A phenylalanine on a helix of the target, a bacterial GAF domain-containing protein, lies surrounded by leucines and aromatic rings from an 84-residue minibinder.

Target sequence: MRQAPQNRFHLKHFKAISLAISQYEDLDMLMNHFVEGLCLTFKIKGASVLLHDEQESQLFRVASYGVSEDYLAKGPLFVDTKDDAFTQGRPVFINDMLSDPRVQYGDAARSEGIVAMLSFPIKCRSTVVGLIRCYHTAPITLHEEDVDSVAVLSQLLGLVIENNGLKNFVNHVQIAVSGLPLRLRKGNG

Starting binder sequence: MSRSEYRRYYRRYKKKIDELLEEFKELLIELADLEEELEEAGGDDEEIEEEIEEVEEEIEEVLQELFRFFLFLPFFEQNYKKNQ

That residue is the target's Phe169, part of a largely nonpolar surface running from Ile161 to Leu184. The binder's two helices also reach a hydrophobic patch around the target's Leu51 and Val62, and an acidic stretch from Asp53 to Glu56. Every structure here is predicted, and every verdict on binding is computed from those structures rather than measured. Each step makes one or two swaps in the best design so far.

The first step pairs Y9S with F70W and is expected to reduce affinity sharply. In the starting binder, Tyr9 rests against the target's Asp53 and hydrogen-bonds to Glu56, while binder Phe70 lies against the target's Asn168, Phe169 and His172. The variant cannot be placed reliably on the target, so no new contacts explain the loss, and the starting design stays.

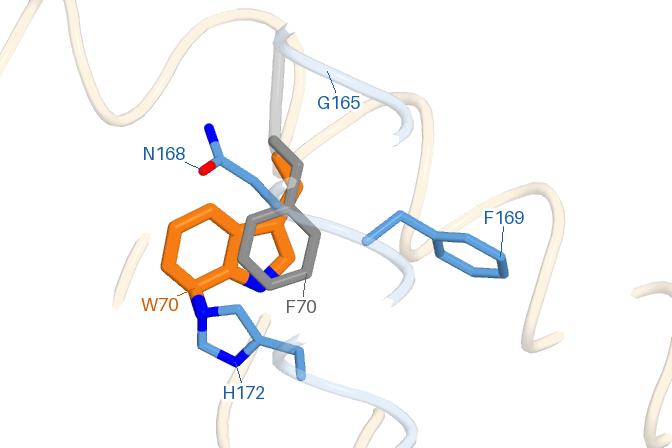
F70W beside target Asn168, Phe169 and His172, with the old side chain gray, the new one orange and target residues blue. Here and below, any dashes link polar atoms that lie close in one sampled model; the discussion ignores those that don't recur across predictions.

Y9R, made alone, is expected to enhance affinity. On the binder's first helix, arginine replaces the tyrosine's contacts with salt bridges to the same target residues, Asp53 and Glu56. A positive charge probably suits this acidic stretch better than a neutral ring, even though binder Arg12 gives up its own bridge to Asp53. The swap is carried forward.

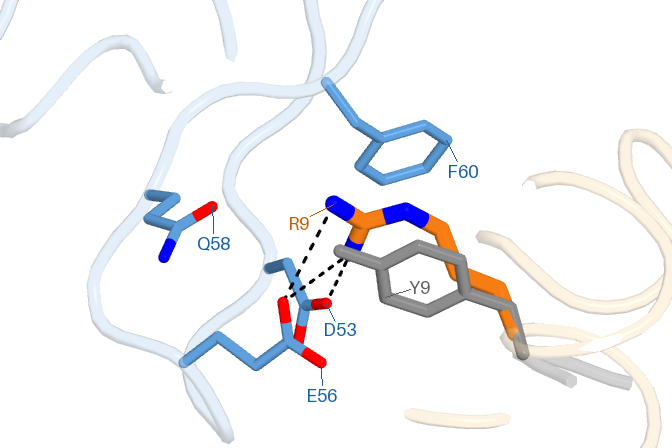
Y9R with target Asp53, Glu56, Gln58 and Phe60.

Next come K25Q and N79R, which together are expected to enhance affinity. Binder Gln25 keeps the lysine's contacts with target Ala176 and Leu180 and adds a hydrogen bond to the Ala176 backbone. On the second helix, Asn79 has no steady partner, whereas Arg79 reaches the backbone of target Val62. Either new hydrogen bond could account for the gain, and both swaps are kept.

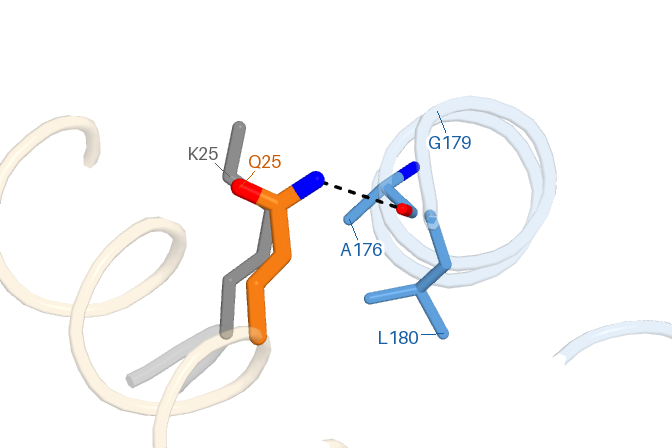
K25Q with target Ala176, Gly179 and Leu180.

With R9L and L71T, affinity is expected to fall. Binder Leu9 touches target Phe60 but cannot reproduce the arginine's salt bridges or its hydrogen bond to target Gln58. Binder Thr71 still meets target Ile161, though with a smaller, more polar side chain. Lost charge pairing is a plausible cause, but the two effects cannot be separated, and neither swap is kept.

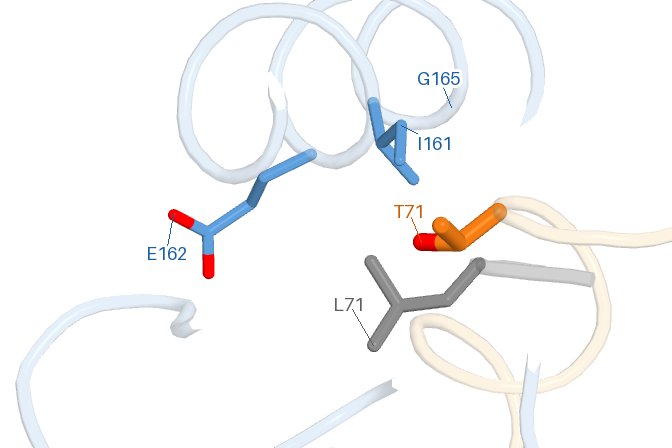
L71T with target Ile161, Glu162 and Gly165.

Swapping in F70L and F72R is expected to enhance affinity. Binder Leu70 covers the same target residues as the phenylalanine, so a ring seems unnecessary there. Position 72 changes partners: its phenylalanine lies against target Leu51 and Val129, while arginine forms a salt bridge with target Glu54 and a hydrogen bond to the His52 backbone. Engaging more of the acidic stretch may be what helps, although neither swap is tested alone. Both join the best design so far.

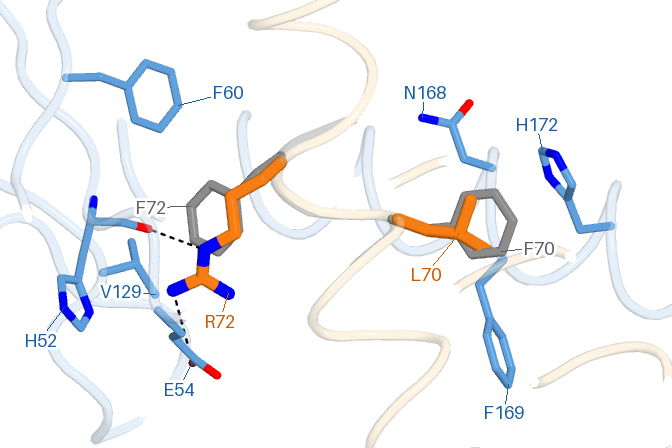
F70L and F72R with target His52, Glu54, Val129, Asn168, Phe169 and His172.

The pair L63W and R79Y is expected to reduce affinity and is set aside. Binder Trp63 meets target Phe169, as the leucine does. Binder Arg79, despite lying near the target's positive Arg61, pairs with target Asp28 and bonds to the Val62 backbone; tyrosine merely grazes Arg61. Losing those polar links may be the cost, though binder Phe24 also slips away from target Ala176 and Val177.

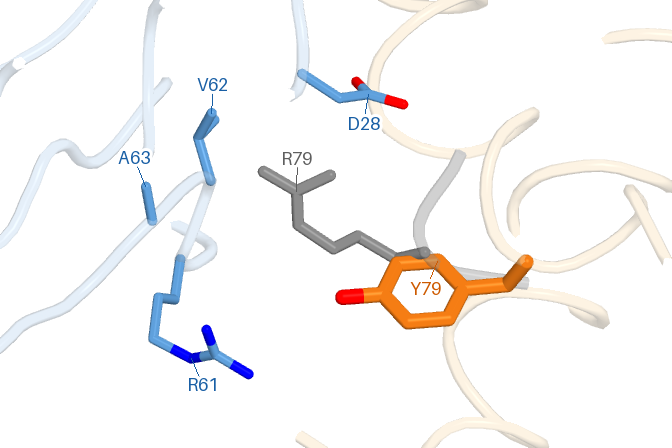
R79Y with target Asp28, Arg61, Val62 and Ala63.

E60D and F67Y leave predicted affinity about the same. Binder position 60 has no lasting target contact with either acid, and Tyr67 sits against target Gly165, Leu166 and Phe169 just as phenylalanine does. The bridge from binder Arg79 to target Asp28 disappears without evident cost, suggesting that it is not essential by itself. The best design so far is unchanged.

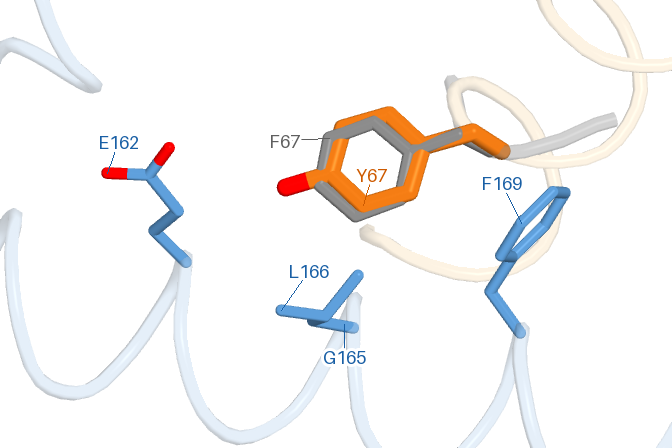
F67Y with target Glu162, Gly165, Leu166 and Phe169.

For L21T with L73F, no real change in affinity is expected. Binder Thr21 exchanges nonpolar contact with target His172 for a hydrogen bond, plausibly an even trade against a ring that can offer both. Binder position 73 makes no steady contact before or after. Neither swap is adopted.

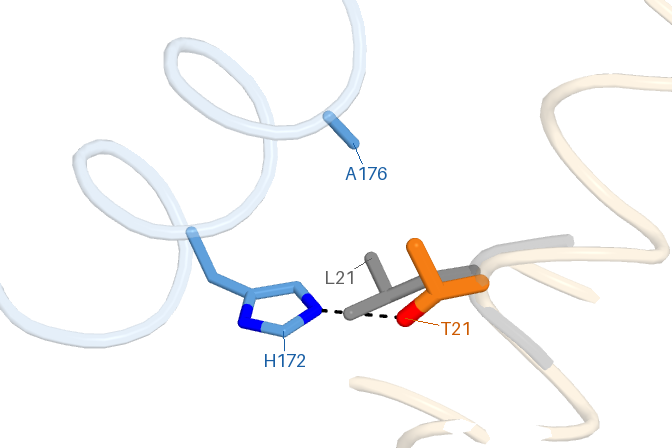
L21T with target His172 and Ala176.

Combining L21T with F67Y is likewise expected to leave affinity level. Binder Thr21 again bonds to target His172, and binder Tyr67 keeps the phenylalanine's neighbours. Nearby binder leucines shift, with Leu66 gaining target His172 and Leu71 losing target Cys124 and Val129. This pair is also left behind.

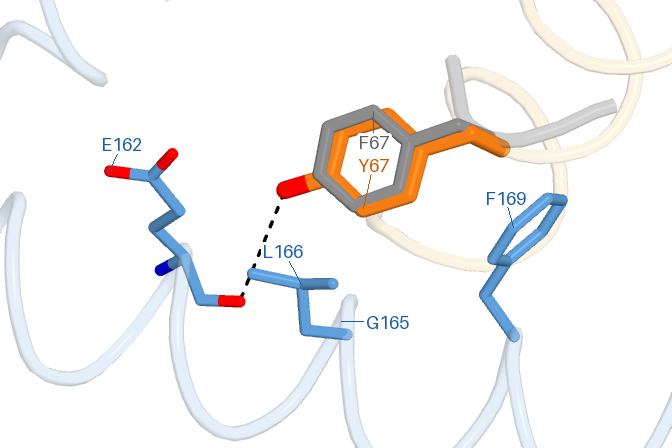
F67Y beside target Gly165, Leu166 and Phe169.

The step with Y13K and F24L makes little difference to expected affinity and is not retained. Binder Tyr13 hydrogen-bonds to target Asp53 and leans on Gln55; lysine instead makes a salt bridge to the former and a hydrogen bond to the latter. The smaller binder Leu24 holds target Val173 but no longer reaches Ala176 or Val177. A gain may offset a loss, or both swaps may be neutral.

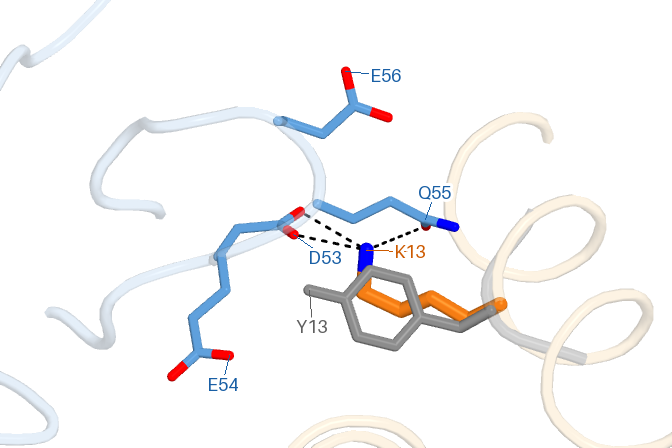
Y13K with target Asp53, Glu54, Gln55 and Glu56.

R9L together with Y13P is expected to reduce affinity greatly. Binder Leu9 only brushes target Asp53, and Pro13 has no stable partner, so both positions lose their polar hold on the acidic stretch. Proline also lacks the backbone hydrogen that a helix relies on and may distort this one, which would fit binder Met1 and Tyr6 losing target Phe60 and Arg61. Both swaps are dropped.

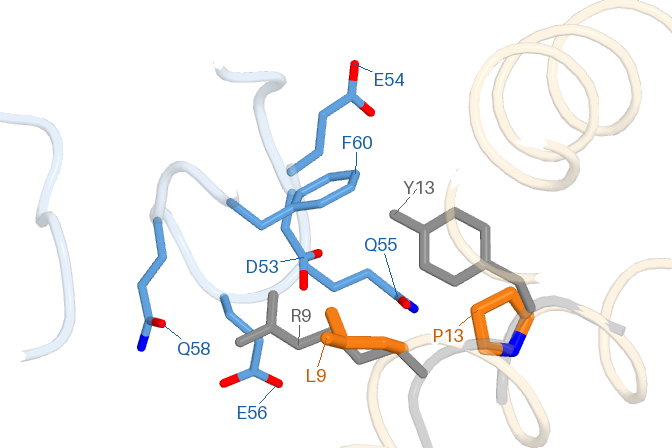
R9L and Y13P with target Asp53, Gln55, Glu56, Gln58 and Phe60.

K82L on its own is expected to have little effect on affinity. Near the binder's end, Lys82 lies against target Asp28, without a salt bridge in the best design so far, and leucine hardly reaches that residue. This peripheral contact appears to contribute little, and the lysine stays.

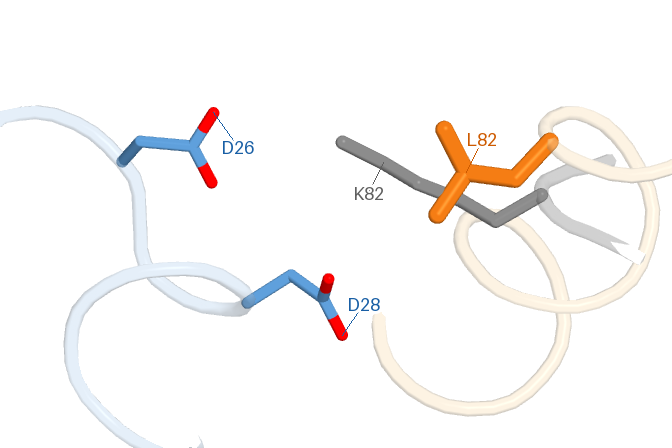
K82L with target Asp26 and Asp28.

After A32G and F67Y, predicted affinity holds steady. Removing the methyl group of binder Ala32 leaves only a glancing contact with target Leu184, while binder Tyr67 occupies its usual place by target Phe169. The small contact at position 32 seems dispensable, but neither swap is taken up.

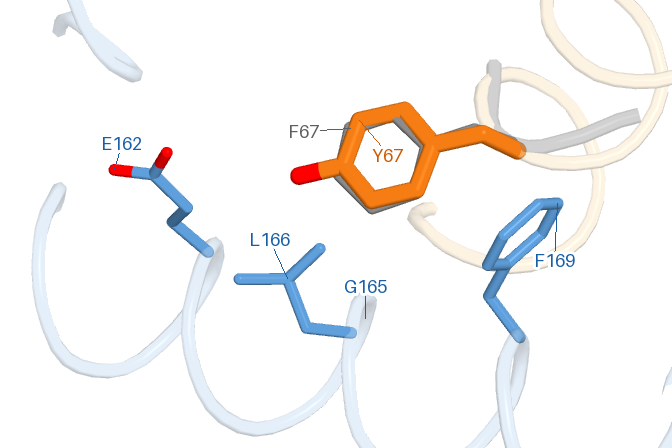
F67Y and the target's Glu162, Gly165, Leu166 and Phe169.

A32S with F75M is expected to reduce affinity, so the best design so far stands. Binder Ser32 preserves the contact with target Leu184. Binder Phe75 nestles among the target's Leu27, Met31, Leu51, Phe60, Val62 and Ile161, and methionine reaches all but Ile161. Since position 32 appears to tolerate even glycine, the likelier cause is that a flexible chain fills this hydrophobic patch less well than a broad ring.

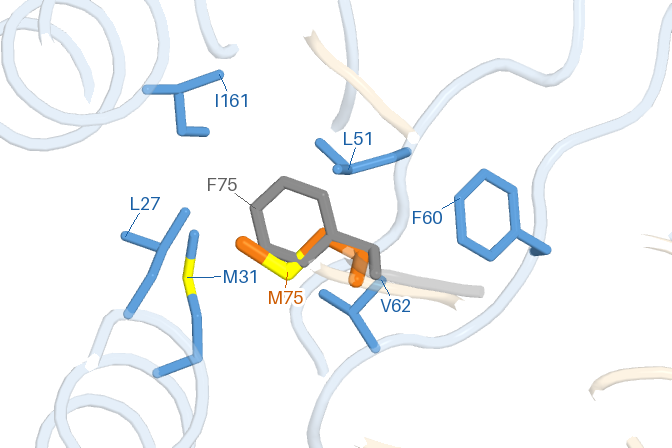
F75M with target Leu27, Met31, Leu51, Phe60, Val62 and Ile161.

Tested alone, F67Y is expected neither to enhance nor to reduce affinity. Either ring lies against target Gly165, Leu166 and Phe169, and the added hydroxyl finds no hydrogen-bond partner on the target. This agrees with the paired steps containing the swap, and the binder keeps Phe67.

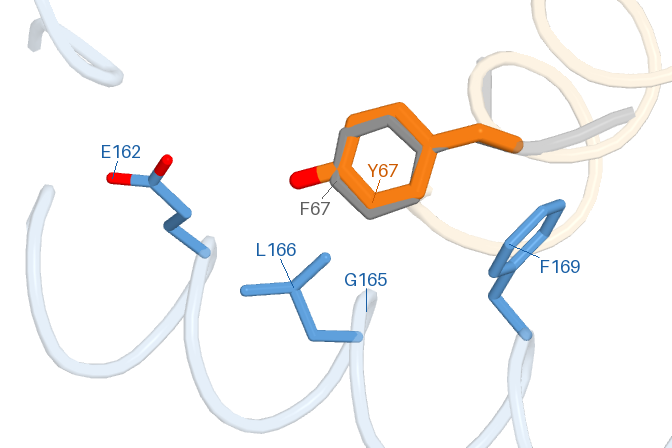
F67Y shown with target Gly165, Leu166 and Phe169.

The best design overall carries Y9R, K25Q, F70L, F72R and N79R. Its interface is modelled with confidence, and its affinity is expected to be far higher than that of the start.

Final binder sequence: MSRSEYRRRYRRYKKKIDELLEEFQELLIELADLEEELEEAGGDDEEIEEEIEEVEEEIEEVLQELFRFLLRLPFFEQRYKKNQ

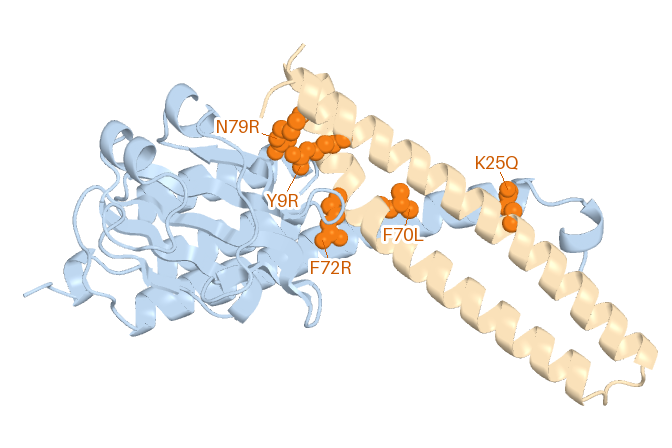
The whole final complex, with the target pale blue, the binder pale orange and side chains that differ from the start as orange spheres.

Against this target, the predictions favor positive side chains facing the acidic stretch. The clearest case is binder Arg9 at target Asp53, accompanied by binder Arg8 and Arg12 at target Glu56 and binder Arg72 at target Glu54. They also favor designs whose Gln25, Arg72 and Arg79 donate hydrogen bonds to the target's backbone, though each of these arrives with a second swap.

The nonpolar surfaces appear best served by an aromatic ring at binder position 75, and by binder leucines at 63, 66 and 70 with phenylalanine or tyrosine at 67 around target Phe169. Binder positions 21, 32, 60, 73 and 82 seem more forgiving. Judging from paired swaps, the changes to avoid in the binder are serine or leucine at 9, proline at 13, tryptophan at 63 or 70, threonine at 71, methionine at 75 and tyrosine at 79.